The target is an ACT domain-containing protein from Eubacteriales: MYIDQISVFVENKTGRLAGIMEVLNKAGIDIRAMTIADTADFGILRMIVDDTDKAIEALKADGCTAAVTKVIAFTIPDVSGALYNVMGKIHDCGINVEYMYSVMGKVAGRADIVIRVEDVEKASKVLIDNGVTLIEKKDLCK

The starting binder is a nanobody: DVQLVESGGGLVQPGGSLRLSCAASESIEDSDFMAWYRQGPGEQRELVAVIVGLSSAKYADSVKGRFTISRDNAKNMVYLLMSNLRPEDTAVYYCNRLGFSPWGQGTQVTVSS

A model of the two together, with the target as the first chain:
């Protein structure tokens, strides 16, 4: 089980991020999660949105360099050690996490985590087999 | 580990053309952002071109209209076609998968009469 994430190349120039937000706002897109990966000359804006196909079309029509990437989302109790335990299970199965970010969930006492891995099918199975609750896109930030 | 090896550099006269190649040790996915950078003498490394998918590309203003980035996923190759070369294009050129890939040794391009 995986969800679609949009990645957008962002030039390190004033107003570029705001321009992307305006494109999505005009297309009526709701951003469920986002993060920016820092680089020397640019950023990669990573987003999970309500309507991936509509968002990617709007971004490409505006001339953005963007792609869709498969990621895994899961929920954990918002308590000390919960993330460490899950990451330990993933590590023990030889799965490399390329990056991750957290999302402020609407459910008190729970944290939602997004991870990028090379093999989403294997990682999804490992997480489910170890009792980790995976999140579908419709439930992210619900 | 994805390793990227640049080749195709050389000495060329102003106005000339050159095609750089980048060979990846593992498969390149359509969703991967692939890029060419360059670093001139005493300069910081700068982004030259980026591509995602087959045709979604962006270029630095200094090379727009002269350089073309392309990719062949079946061959695990990325290319930079450089046309109308100028002395200021002299640099070591690097290929990278945007993210956390380490830098390769690069390929030297020298534009001189």
């Amino acid at each position: 089980m995986y969800i679609d994430q949009i990645s957008v190349f962002v030039e390190n120039k004033t107003g570029r991020l705001a321009g992307i937000m305006e494109v999505l706002n005009k297309a009526g897109i709701d951003i469920r999660a986002m993060t920016i990966a820092d680089t020397a000359d640019f950023g990669i804006l990573r987003m999970i949105v309500d309507d991936t196909d509509k968002a990617i079309e709007a971004l490409k029509a505006d001339g953005c360099t963007a792609a869709v990437t498969k990621v895994i989302a899961f929920t954990i109790p918002d308590v000390s050690g919960a993330l460490y335990n899950v990451m330990g299970k993933i590590h023990d199965c030889g799965i490399n996490v390329e990056y991750m970010y957290s999302v402020m969930g609407k459910v008190a006492g729970r944290a939602d985590i997004v991870i990028r891995v090379e093999d989403v099918e294997k990682a999804s199975k490992v997480l489910i087999d170890n009792g980790v609750t995976l999140i579908e896109k419709k439930d992210l930030c619900k | 580990d994805v390793q990227l090896v640049e080749s195709g550099g050389g000495l060329v006269q102003p106005g000339g053309s050159l095609r750089l190649s980048c060979a990846a040790s593992e498969s390149i996915e359509d969703s991967d952002f692939m890029a060419w950078y360059r670093q001139g003498p005493g300069e910081q490394r700068e982004l030259v071109a980026v591509i995602v998918g087959l045709s979604s590309a962006k270029y630095a203003d200094s090379v727009k209209g002269r350089f073309t980035i392309s990719r062949d996923n079946a061959k695990n190759m990325v290319y930079l076609l450089m046309s109308n070369l100028r002395p200021e294009d002299t640099a070591v050129y690097y290929c990278n998968r945007l993210g956390f890939s380490p830098w390769g040794q690069g390929t030297q391009v020298t534009v001189s009469s």

The site consists largely of the target's strands and loops. It offers hydrophobic Phe9, Phe42 and Ile44, a stretch of small residues from Gly63 to Thr69, and charged groups including Glu98 and Arg116. At the start, binder Phe33, Leu47, Val50, Lys58 and Leu98 gather around target Phe9.

Residues are numbered sequentially along each chain, not by an antibody scheme. All structures and binding effects here are computed, and none is measured.

## Variant 1: E29R

What happens when E29R reverses a charge in the binder's CDR1?

Prediction: Affinity increases, and the mutation is carried forward. Glu29 forms a salt bridge with target Arg116, whereas Arg29 pairs with target Glu98, which loses its bridge to binder Arg97. The new pairing apparently outweighs both lost bridges and the closeness of Arg116's like charge.

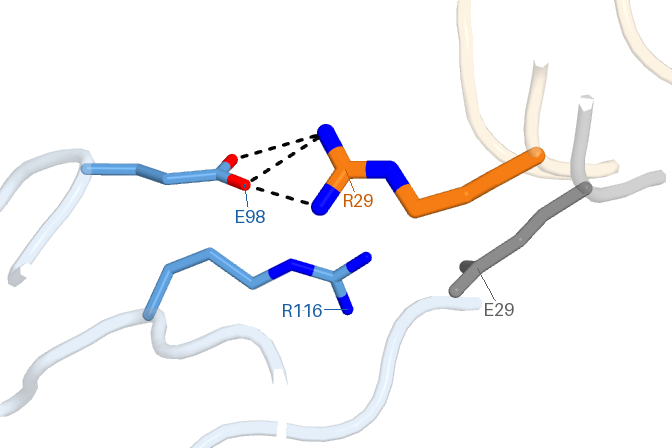
E29R is shown with the old side chain in gray, the new one in orange, and target Glu98 and Arg116 in blue. These views use one predicted model apiece and draw its polar contacts as dashes; only those that persist from model to model count as bonds in the text.

## Variant 2: S56E

Does an added negative charge in CDR2, through S56E, matter?

Prediction: The mutation is harmless but brings no gain, so Ser56 stays. Serine only grazes target Cys64, Thr65 and Ala66. The glutamate variant makes a backbone hydrogen bond to Thr65, but binder Lys58 loses a salt bridge with target Glu11, and the two effects may cancel.

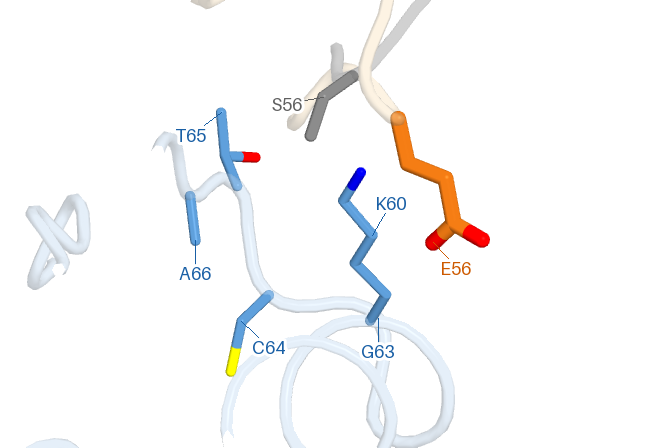
S56E is shown with target Lys60 and Gly63 through Ala66.

## Variant 3: V50M

How does the longer side chain of V50M fare in CDR2?

Prediction: Affinity decreases relative to the best design so far, which keeps Val50. Methionine retains valine's contact with target Phe9 and adds Thr65, while binder Phe100 meets target Tyr99. However, binder Val52 loses target Ala66 and Ala67, suggesting that the extra length disturbs neighboring packing.

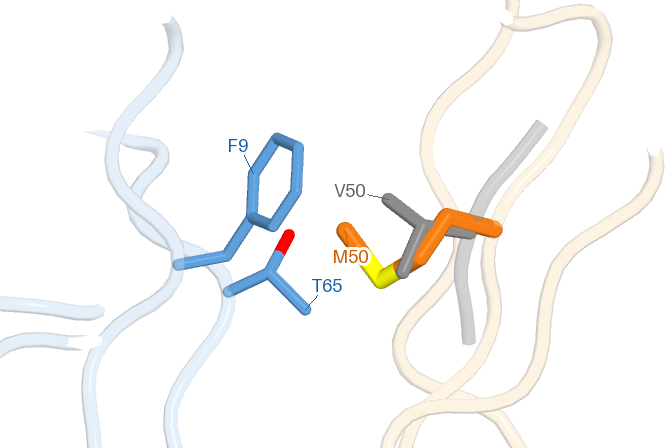
V50M is shown with target Phe9 and Thr65.

## Variant 4: S31D

What follows when S31D puts a carboxylate in CDR1?

Prediction: The mutation is helpful and joins E29R. Ser31 rests against target Thr69 and hydrogen-bonds to target Arg116. Aspartate keeps the Thr69 contact, adds a hydrogen bond to it and forms a salt bridge with Arg116. A short acidic side chain seems well placed to serve both partners.

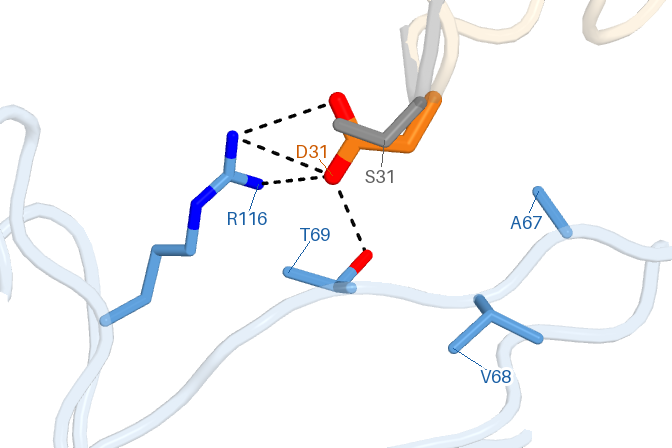
S31D is shown with target Ala67, Val68, Thr69 and Arg116.

## Variant 5: D31Q

What does a neutral amide do at the same position, in D31Q?

Prediction: It is harmful, and Asp31 remains. Glutamine still lies against target Thr69 but loses both the hydrogen bond to it and the salt bridge with target Arg116. Those losses, with nothing gained in return, probably account for the decline.

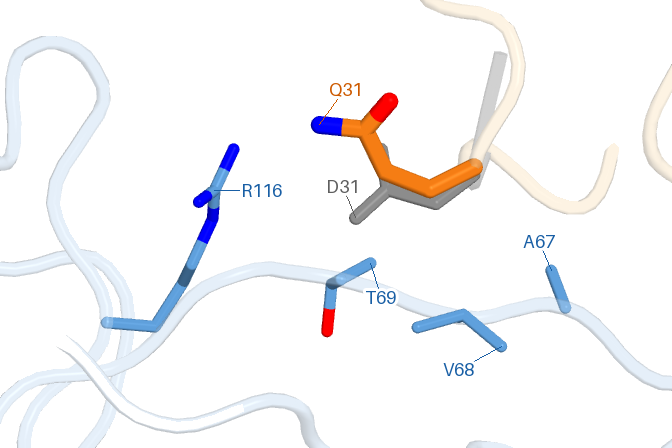
D31Q is shown with target Ala67, Val68, Thr69 and Arg116.

## Variant 6: R29G

What if R29G removes a CDR1 side chain altogether?

Prediction: Affinity decreases, so Arg29 stays. Glycine avoids the like charge of target Arg116, but gives up the bridge to target Glu98 and makes no lasting contact. Binder Asp32 gains a bridge to Arg116, apparently too little to compensate. Glycine may also loosen the loop.

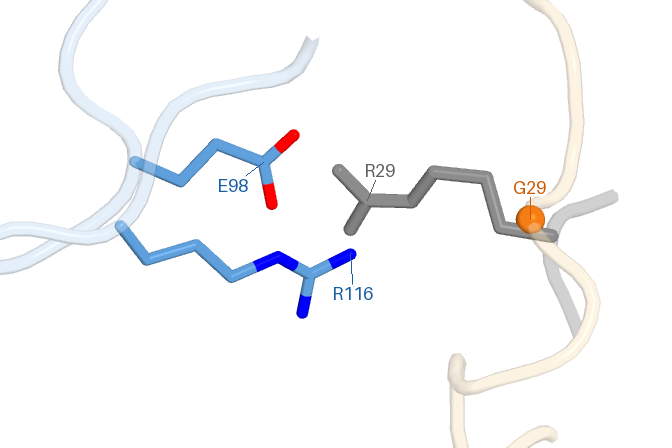
R29G is shown with target Glu98 and Arg116.

## Variant 7: S56Q

How does CDR2 respond to a longer, uncharged side chain with S56Q?

Prediction: Affinity is essentially unchanged, and Ser56 is retained. Where serine skims the surface, glutamine settles against target Lys60 and Thr65. The added contact may only repay the cost of ordering a flexible side chain.

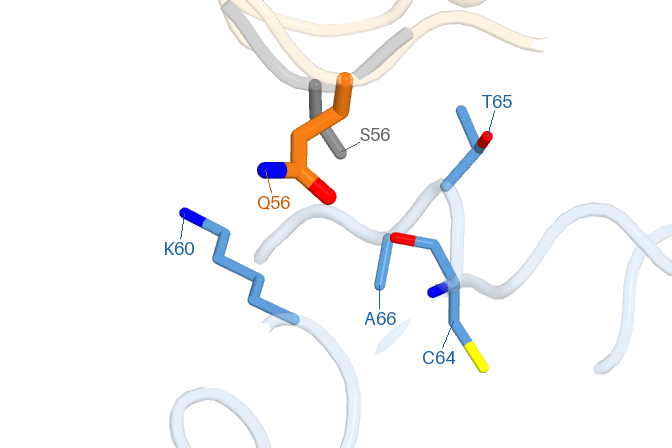
S56Q is shown with target Lys60, Cys64, Thr65 and Ala66.

## Variant 8: D31Y

What comes of placing an aromatic ring in CDR1 with D31Y?

Prediction: The mutation is harmless, though the best design so far keeps Asp31. The binder shifts, and tyrosine meets target Glu98 in place of Thr69 and Arg116. Binder Arg29 trades its Glu98 bridge and its charge conflict with Arg116 for a backbone hydrogen bond to Arg116 and contact with target Glu118. Binder Ser27 hydrogen-bonds to Glu118, while binder Phe33 leaves target Ser7. This rearrangement seems to make up for the missing aspartate.

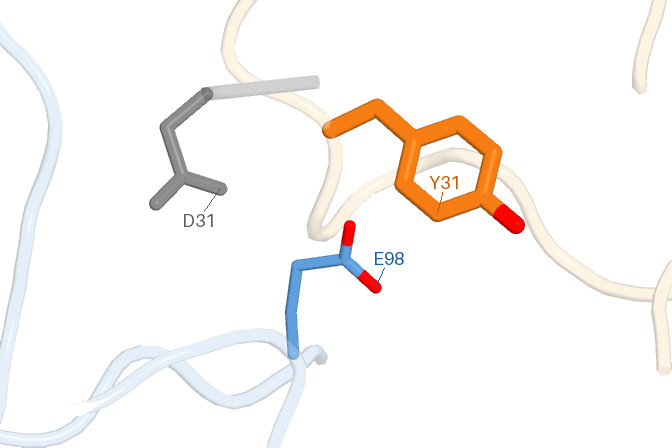
D31Y is shown with target Glu98, with the old binder laid onto the new pose.

## Variant 9: V52I

Does one extra carbon in CDR2, from V52I, make a difference?

Prediction: The mutation is harmful and is dropped. Valine and isoleucine both sit against target Thr65, Ala66 and Ala67, so the contacts do not explain the result.

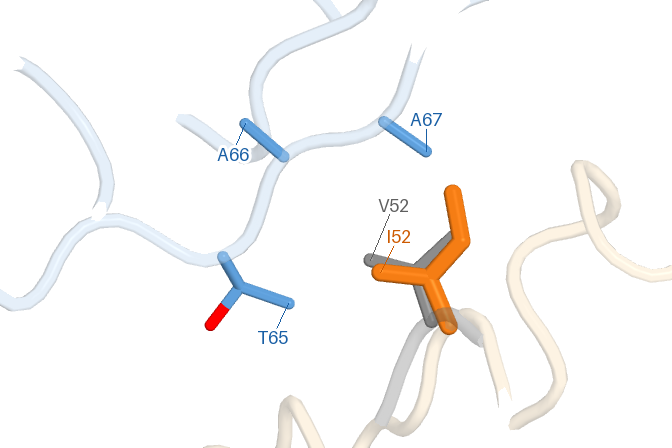
V52I is shown with target Thr65, Ala66 and Ala67.

## Variant 10: G99L

What happens when G99L adds a hydrophobic side chain to CDR3?

Prediction: Affinity increases, and G99L joins E29R and S31D. Glycine hardly reaches target Phe42, whereas leucine nestles against both Phe42 and Ile44. Burying more of this nonpolar patch is the likely benefit.

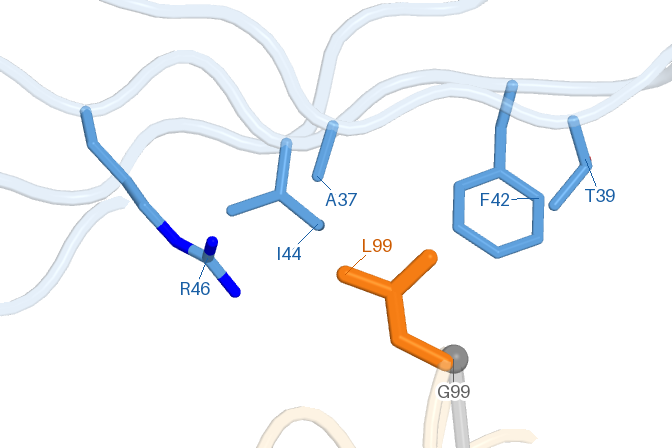
G99L is shown with target Ala37, Thr39, Phe42, Ile44 and Arg46.

## Variant 11: A57P

How does restricting the CDR2 backbone with A57P affect binding?

Prediction: Proline is helpful and is carried forward. Like alanine, it only brushes target Thr65, but its neighbors change. Binder Ser55 now lies against target Lys60 and Thr65 and takes over from binder Ser56 the hydrogen bond to the backbone of target Ala66. Although binder Lys58 loses its bridge to target Glu11, proline may hold the loop in a better-fitting shape.

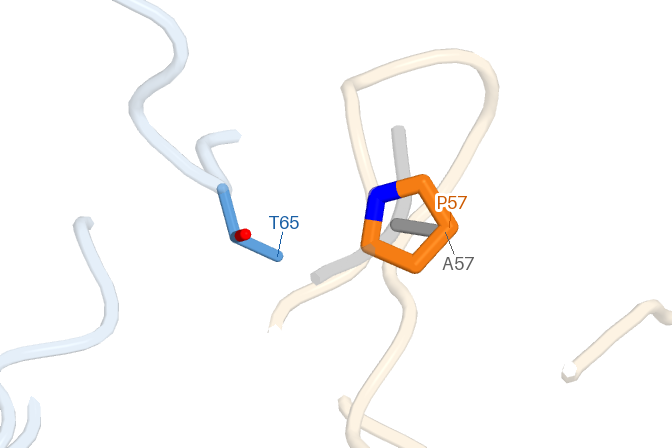
A57P is shown with target Thr65.

## Variant 12: V50S

What is the effect of V50S, which puts a small polar residue in CDR2?

Prediction: Affinity decreases sharply, so Val50 stays. Serine loses valine's hold on target Phe9. Binder Ser55 also leaves target Lys60, and binder Ser56 loses its contact with target Gly63 and its backbone hydrogen bond to Thr65. Valine probably both covers the aromatic ring and supports the loop.

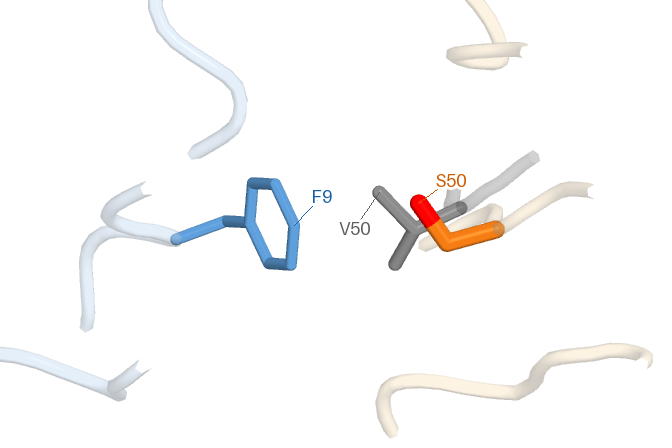
V50S is shown with target Phe9.

## Variant 13: V52I

How does V52I behave in CDR2 now that the binder carries Pro57 and Leu99?

Prediction: It is again harmful, and Val52 is kept. Contacts with target Thr65, Ala66 and Ala67 persist. Binder Leu98 gains target Ile44, while binder Lys64 approaches the like charge of target Lys13. Repulsion could contribute, but a poorer fit of the larger side chain would better explain both isoleucine variants.

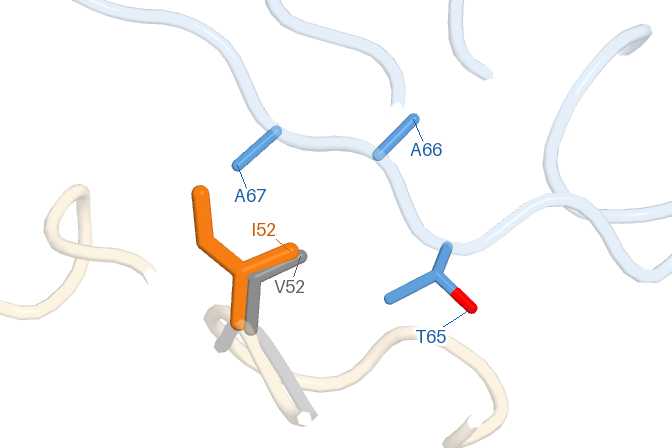
V52I is shown beside target Thr65, Ala66 and Ala67.

## Variant 14: D30S

Does it matter if D30S removes a negative charge from CDR1?

Prediction: The mutation is harmless but offers no advantage, so Asp30 remains. Either residue makes only glancing contact with target Ala67, which suggests that this side chain contributes little to the interface.

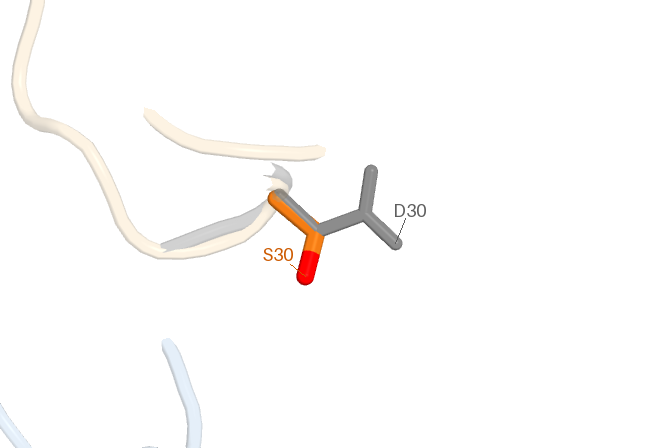
D30S is shown with no target residue close enough to be drawn.

## Variant 15: R29H

What changes when R29H brings an imidazole ring into CDR1?

Prediction: Affinity decreases, and Arg29 is retained. Histidine hydrogen-bonds to target Glu118 but lacks the salt bridge to target Glu98. Being shorter and mostly neutral, it is probably a poor substitute for arginine's reach and charge.

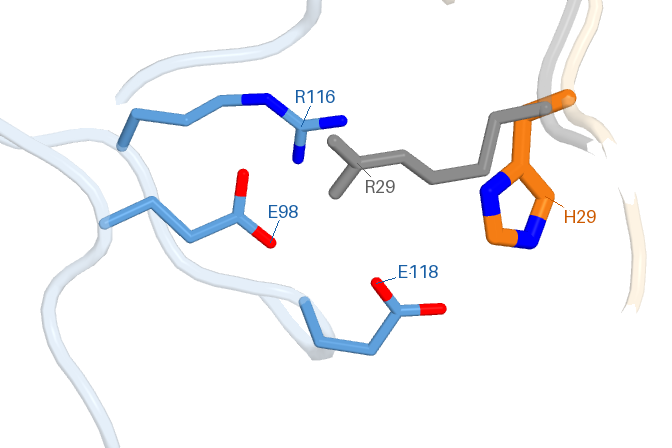
R29H is shown with target Glu98, Arg116 and Glu118.

## The design and its target

The best design overall combines E29R, S31D, A57P and G99L: DVQLVESGGGLVQPGGSLRLSCAASESIRDDDFMAWYRQGPGEQRELVAVIVGLSSPKYADSVKGRFTISRDNAKNMVYLLMSNLRPEDTAVYYCNRLLFSPWGQGTQVTVSS

It is predicted to be far better than the starting nanobody, and its interface is modelled with confidence.

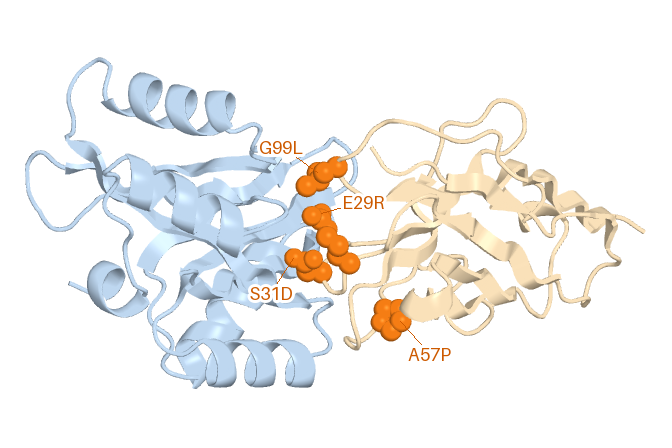
The whole complex is shown with the target in pale blue, the binder in pale orange and the mutated side chains as orange spheres.

The predictions favor a binder that covers the target's Phe9, Phe42 and Ile44 with hydrophobic side chains, here Phe33, Leu47, Val50, Leu98 and Leu99. Size appears to matter too, since valine is preferred to methionine at binder position 50 and to isoleucine at 52. Proline at 57 is favored, probably because it positions binder Ser55 and Ser56 for hydrogen bonds along target Thr65 and Ala66.

In CDR1, the predictions favor complementary charges: a long, positive Arg29 for target Glu98 and a short, acidic Asp31 for target Arg116 and Thr69. Tyrosine at 31 does about as well in a shifted pose, and binder positions 30 and 56 tolerate the substitutions tried. The changes to avoid are glycine or histidine at 29, glutamine at 31, extra bulk at 50 or 52 and, above all, a small polar serine at 50, facing target Phe9.